The target was the bacterial large ribosomal subunit protein bL21.

Target sequence: MFAIVKTGGKQYRVEPGLKLRVEKLAAEPGSQVELPVLLLGGEGTRVGTPFVEGAKVVAEVLAHGRGKKITISKFKAKVQYRRKKGHRQPYTEILIKEIQG

Starting minibinder: SPAAEVIEEIRKVLAEMFEEAMKEPPEDSKEKVTDRVKEIVESKDSDISEEIVEEFIETALDILDVLIQEAQEQQ

Co-folded model of the target and the binder:
């Protein structure tokens, strides 16, 4: 069984045991969060409108961090000299514990 | 109700299209999903608002992106 979840305006395919980086969440490391489900798959397919009612993904927050992504799309109007240090995308690393639904 | 029947038909068709995309995504998958949802809505005499239909399509396209990316990463 897998799910497609939506968090931080992005969609992710997840399964129990998966570790992944998502848009930063407010929850602290060690806490659990519940993510809304757009689709349940694996044994048949259930599509939400837009969320699958009664479904959720439980994940544990492992850590917060910042990516190494430089603001490449800003090179066309970039300020070369250290004005902003480039944008480092904040993220939260989570461990998928359970798919309920 | 007519609206509930239309939504359920859209769900079934999307589930089939998503399963196909997981195996071998067609080219123009987004256009096909969009057209198919609109055809179902137009073929039924229902009161579904255009806003709801547009949200359904947008969500379906977002799901499709994830499924296509996953299929392309499979061996």
């Amino acid at each position: 069984m897998f799910a497609i979840v939506k968090t931080g305006g992005k969609q992710y395919r997840v399964e129990p045991g998966l570790k992944l980086r998502v848009e930063k969440l407010a929850a602290e490391p060690g806490s659990q969060v519940e993510l809304p489900v757009l689709l349940l798959g694996g044994e048949g397919t259930r599509v939400g409108t837009p969320f699958v009612e009664g479904a959720k993904v439980v994940a544990e927050v492992l850590a917060h961090g910042r990516g190494k992504k430089i603001t490449i799309s800003k090179f066309k109007a970039k300020v070369q000299y250290r004005r902003k240090k480039g944008h480092r995308q904040p993220y939260t690393e989570i461990l998928i514990k359970e798919i309920q639904g | 109700s007519p609206a509930a029947e239309v939504i359920e038909e859209i769900r079934k068709v999307l589930a089939e299209m998503f399963e196909e995309a997981m195996k071998e995504p067609p080219e123009d998958s987004k256009e096909k999903v969009t057209d198919r949802v609109k055809e179902i809505v137009e073929s039924k005499d229902s009161d579904i608002s255009e806003e709801i239909v547009e949200e359904f399509i947008e969500t379906a396209l977002d799901i499709l992106d994830v499924l296509i990316q996953e299929a392309q990463e499979q061996q």

All structures and binding effects described here were computed rather than measured, so each is a prediction.

The first round paired Val66Asp with Leu67Met in the binder's third helix, and the predicted outcome for target engagement was a large loss. Val66 had rested against the target's Ile4, Gln11 and Arg13, and Leu67 against Ile4, but the variant could not be placed reliably. Burying a carboxylate beside Ile4 was a plausible cause, though the methionine may have contributed. The starting design remained the reference.

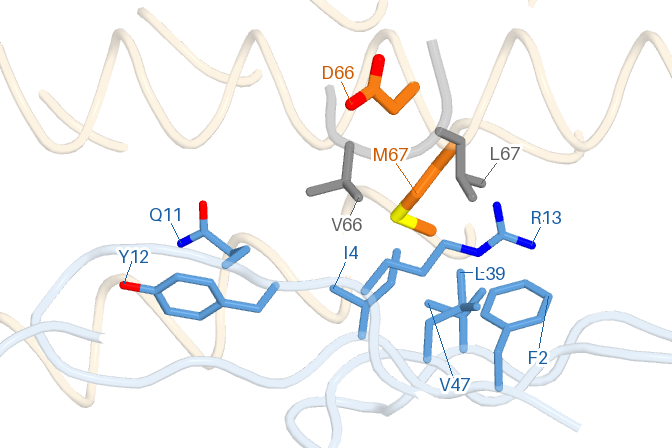
Val66Asp and Leu67Met near the target's Ile4, Gln11 and Arg13, with old side chains gray, new ones orange and target residues blue. Throughout, dashed lines are the polar contacts of just the one model drawn; the text counts only contacts that most of the models share.

Per the model, Leu14Arg in the first helix probably lowered affinity sharply. The leucine had only grazed the target's Val47, yet with arginine no convincing complex emerged. A long, charged side chain may have suited neither that nonpolar spot nor the binder's own helix packing.

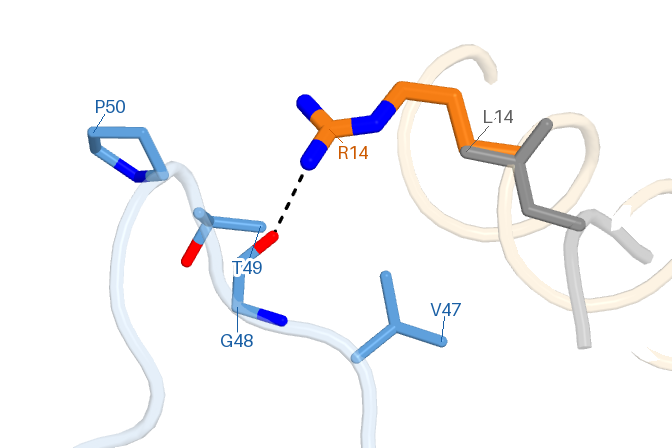
Leu14Arg with the target's Val47, Gly48, Thr49 and Pro50.

Following Ile63Leu and Val66Trp, both in the third helix, the target was expected to be bound far worse than by the reference. Ile63 had lain against the target's Leu38 and Leu39, and the variant had no dependable binding mode. An indole in a valine's space was the obvious suspect, but the two mutations were not separated.

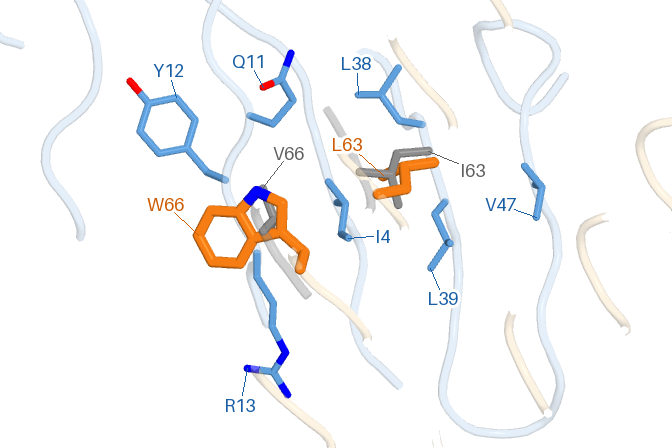
Ile63Leu and Val66Trp with the target's Ile4, Gln11, Arg13, Leu38 and Leu39.

Binding-wise, the variant carrying Arg11Lys in the first helix and Phe56Leu in the third was predicted to be improved. Both positions touched the target's Thr49 before and after. Slimmer side chains may have fitted around that threonine more comfortably, although neither could be credited alone. This variant became the reference.

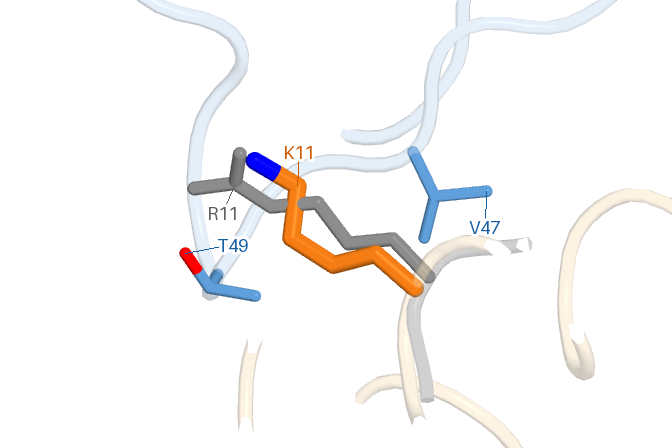
Arg11Lys beside the target's Val47 and Thr49.

The variant with Phe18Ile and Ile63Phe was dropped, as it was modelled to bind far worse. The binder's Phe18, in the first helix, had covered the target's Leu39 and Val47, while Ile63 met Leu38 and Leu39. Exchanging them preserved the overall composition but left the pose unresolved, suggesting that this hydrophobic patch was sensitive to shape.

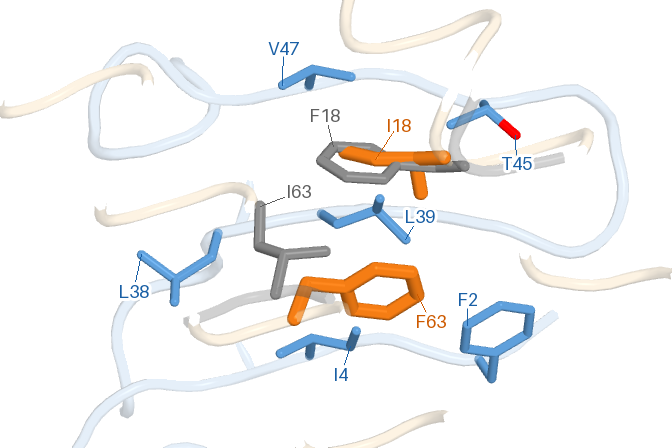
Phe18Ile and Ile63Phe, laid onto the earlier design's pose, with the target's Leu38, Leu39 and Val47.

For Ile7Trp, early in the first helix, the computed outcome was a heavy loss of engagement. The isoleucine had leaned on the target's Thr49, and the tryptophan variant found no credible placement. The large, rigid ring probably needed more room than that loop allowed.

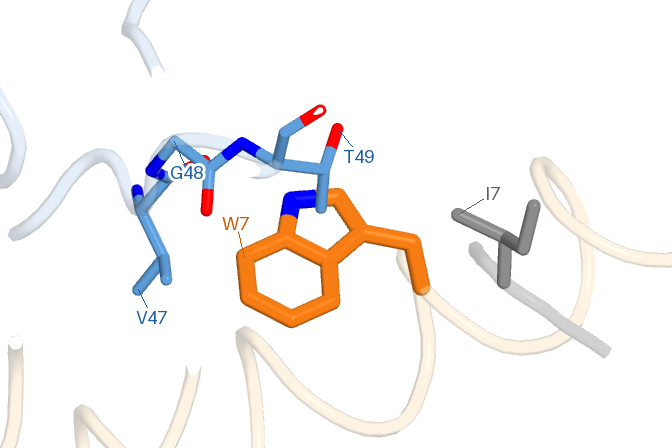
Ile7Trp, laid onto the earlier design's pose, with the target's Val47, Gly48 and Thr49.

Glu19Ser, further along the first helix, probably reduced affinity according to the model. Glutamate had both hydrogen-bonded to the target's loop residue Thr45 and lain against it. Serine kept a hydrogen bond but lost the packing, so the longer side chain apparently mattered. A new salt bridge between the binder's Asp62 and the target's Lys6 did not make up the difference.

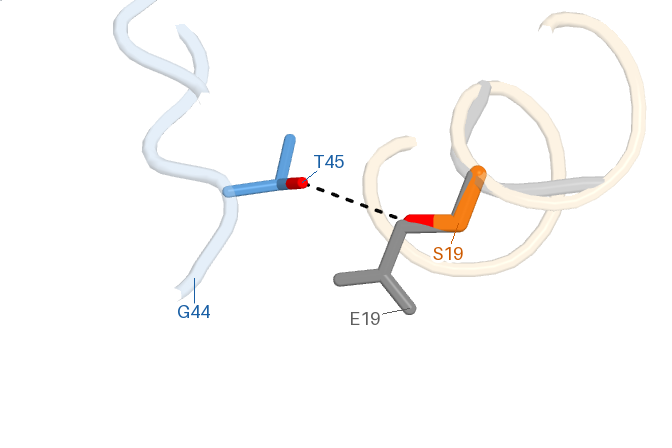
Glu19Ser with the target's Gly44 and Thr45.

With Leu14Pro, the target was predicted to be held far more weakly. In the current reference Leu14 sat against the target's Val47, whereas the proline variant could not be docked with any certainty. Proline lacks the amide hydrogen that a helix needs and may have distorted the first helix, besides removing the leucine's nonpolar surface.

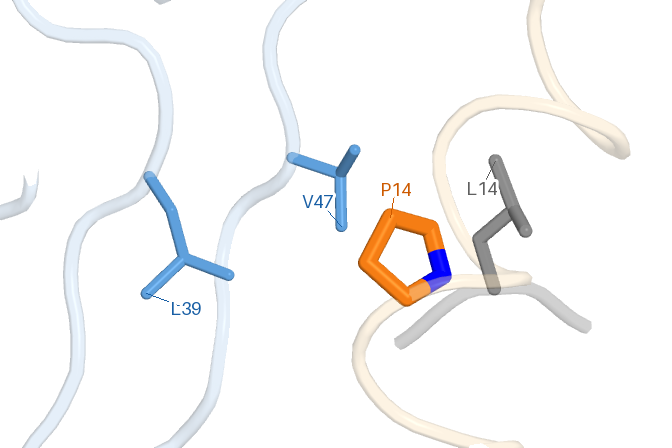
Leu14Pro, laid onto the earlier design's pose, with the target's Leu39 and Val47.

In modelled binding, the Ala15Leu variant was impaired. This first-helix alanine had nestled against the target's Thr45, and leucine reached Val47 as well. However, the binder's Glu19 lost its packing against Thr45, as though the extra bulk had pushed them apart. The Asp62 bridge to the target's Lys6 appeared here too.

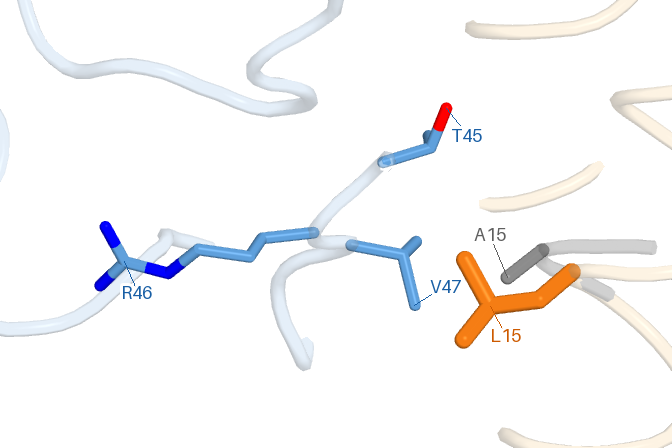
Ala15Leu with the target's Thr45, Arg46 and Val47.

The variant combining Lys11Leu and Thr59Glu was set aside, with much weaker binding predicted. Lys11 had contacted the target's Thr49, and Thr59, in the third helix, its Pro50. No trustworthy complex remained to inspect. A charge against the proline ring or a branched side chain at position 11 could each have been responsible.

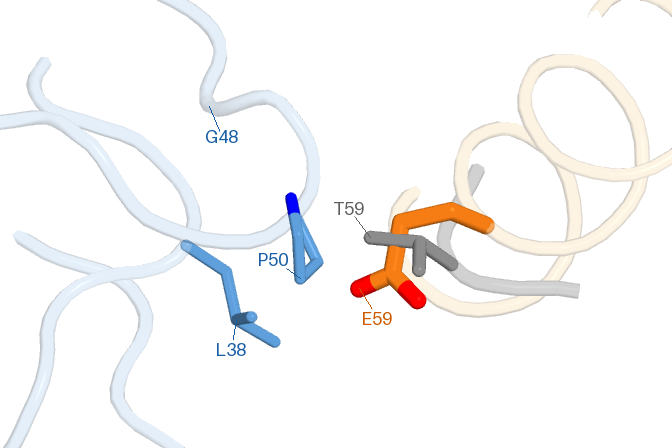
Thr59Glu with the target's Leu38, Gly48 and Pro50.

The expected result of Lys11Gly with Glu55Asp was a loss of engagement. Glycine only brushed the target's Val47 and Thr49, giving up the lysine's firmer contact with Thr49. In the third helix, Glu55 had just reached the target's Pro50, while aspartate made no consistent contact. Both mutations shortened side chains and lowered helix propensity, and either effect may have counted.

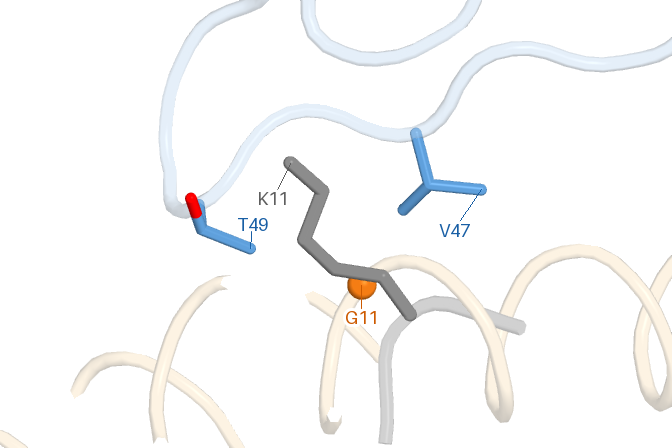
Lys11Gly with the target's Val47 and Thr49.

The model indicated that Glu19Met probably weakened affinity. Methionine still lay against the target's Thr45 but lost the hydrogen bond, and the Asp62 bridge to the target's Lys6 again formed. This complemented the serine result, implying that position 19 needed packing and hydrogen bonding together.

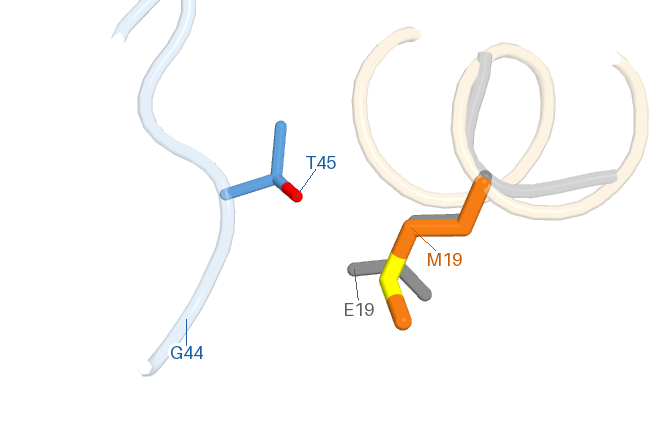
Glu19Met with the target's Gly44 and Thr45.

After Val66Met, the target was computed to be bound far worse than by the reference. Methionine kept the valine's contacts with the target's Ile4, Gln11 and Arg13 and added Tyr12, while the binder's Thr59 picked up the target's Leu38. But the neighbouring Leu67 came away from the target's Ile4. The longer side chain seemed to have shifted the third helix, so that broader contact came with a poorer fit.

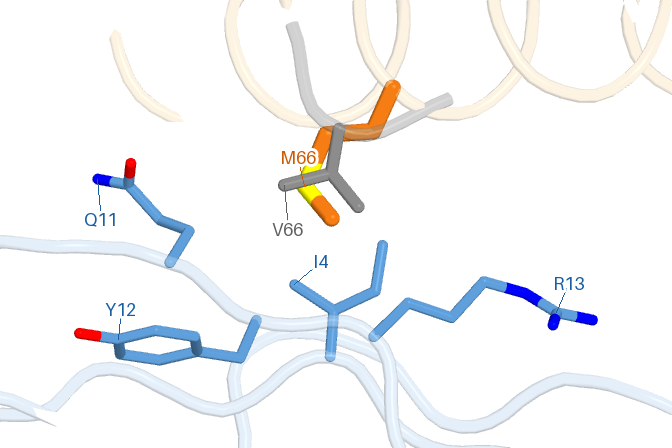
Val66Met with the target's Ile4, Gln11, Tyr12 and Arg13.

As for Glu19Phe, its predicted binding was impaired. The ring made no lasting contact with the target, forfeiting both of glutamate's interactions with Thr45. Elsewhere, the binder's Asp62 traded its hydrogen bond to the target's Gln11 for the bridge to Lys6. An aromatic group seemed poorly matched to this small, polar site.

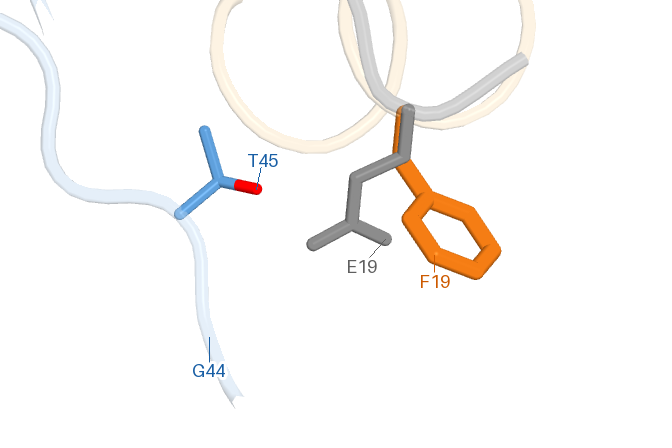
Glu19Phe with the target's Gly44 and Thr45.

The Ile63Met variant was discarded, being expected to bind less well. Methionine retained the target's Leu38 and Leu39, reached Ile4, and gained a backbone hydrogen bond involving Gln11. Meanwhile the binder's Thr59 left the target's Pro50, and Asp62 lost its hydrogen bond to the target's Gln11. As at position 66, the extra reach apparently unsettled neighbours along the helix.

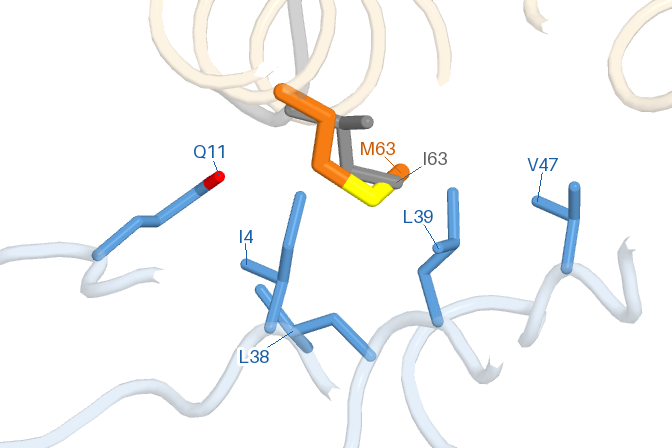
Ile63Met with the target's Ile4, Gln11, Leu38 and Leu39.

The predicted outcome of Glu70His, near the end of the third helix, was a large improvement in engagement. Both side chains lay against the target's Arg13. The salt bridge that glutamate had made in the starting design was already absent from the reference, so there was little to give up. An imidazole can stack against a guanidinium group, which may have helped, though the contacts alone did not explain the gain. His70 was carried into the new reference.

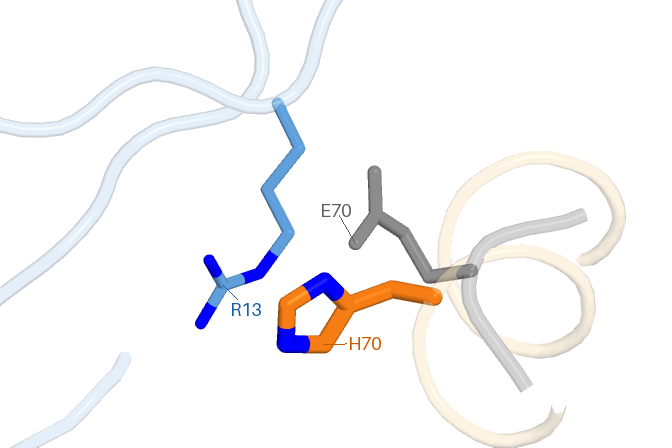
Glu70His beside the target's Arg13.

By the model's estimate, Leu56Ile probably raised affinity. The partner was the target's Thr49 in both cases, so any advantage presumably lay in finer shape, with a beta-branched side chain sitting more snugly against the loop. The reference now carried Lys11, Ile56 and His70.

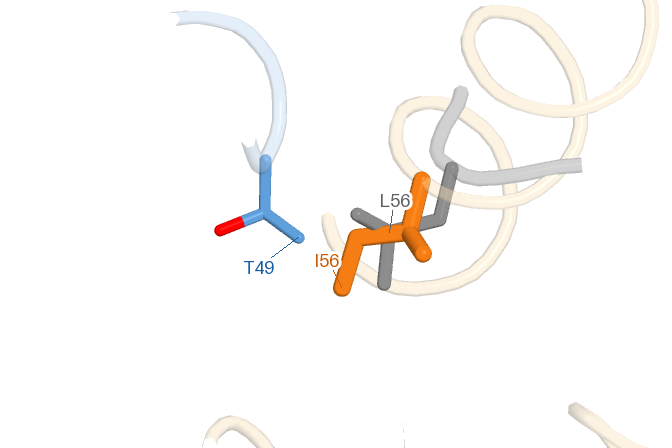
Leu56Ile beside the target's Thr49.

Following Glu55Gln and His70Asp, the target was expected to be bound less tightly than by the reference. Gln55 touched the target's Pro50, as Glu55 by then did. Asp70 stayed against the target's Arg13 and formed a salt bridge with it, and Asp62 again paired with the target's Lys6. The added ion pairs perhaps earned little in water compared with the histidine ring, although the glutamine's share could not be separated.

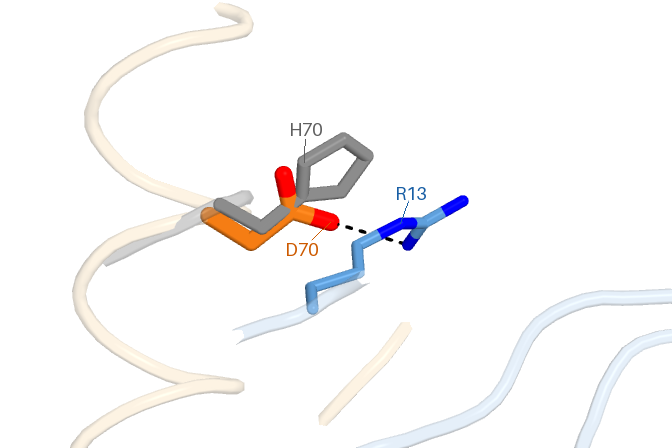
His70Asp beside the target's Arg13.

In terms of predicted binding, the Ile56Val variant was essentially unchanged. Valine kept the contact with the target's Thr49, consistent with beta-branching mattering more than isoleucine's extra carbon. The reference retained Ile56.

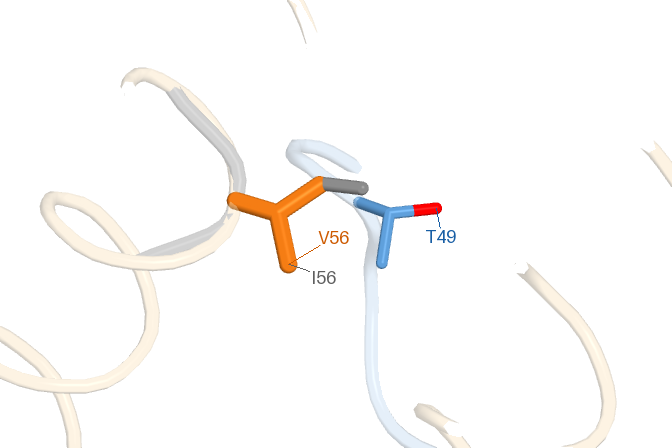
Ile56Val beside the target's Thr49.

The best design overall differed from the start by Arg11Lys, Phe56Ile and Glu70His. It had a confidently modelled interface and was predicted to bind far better than the starting minibinder.

Final sequence: SPAAEVIEEIKKVLAEMFEEAMKEPPEDSKEKVTDRVKEIVESKDSDISEEIVEEIIETALDILDVLIQHAQEQQ

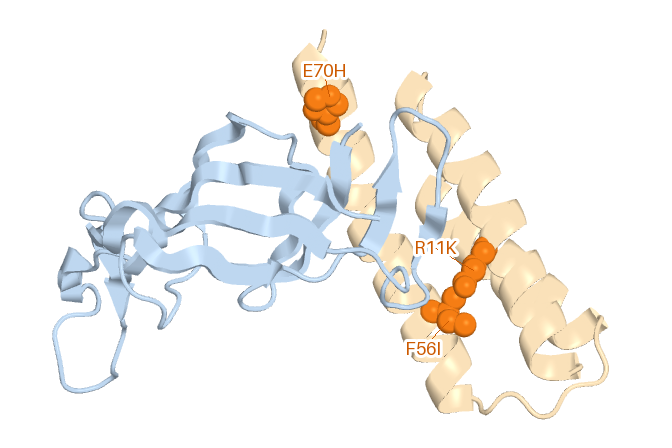
The whole final complex, with the target pale blue, the binder pale orange and the side chains that differ from the start as orange spheres.

For this target, the predictions favored two helices presenting a closely fitted hydrophobic face to its strands. The binder's Leu14, Phe18, Ile63, Val66 and Leu67 formed that face over the target's Phe2, Ile4, Leu38, Leu39 and Val47, joined by the untested Met22 against Phe2. Nothing tried at those five positions was an improvement, and even methionine at 63 or 66 scored a predicted loss despite its added contacts.

At the target's loops, the models preferred a small residue at binder position 15 and glutamate at 19, which both packed and hydrogen-bonded with Thr45. Around the target's Thr49 they favored isoleucine at 7 and isoleucine or valine at 56, with lysine at 11 supported only as part of a pair. The binder's Glu55 and Thr59 met the target's Pro50, Asp62 hydrogen-bonded to its Gln11, and histidine was the preferred partner at 70 for its Arg13.

The predictions argued against extra bulk at snug positions, charge on the hydrophobic face and proline within a helix. They also gave no reason to chase salt bridges, since the one from the binder's Asp62 to the target's Lys6 turned up only in variants expected to bind worse than their reference.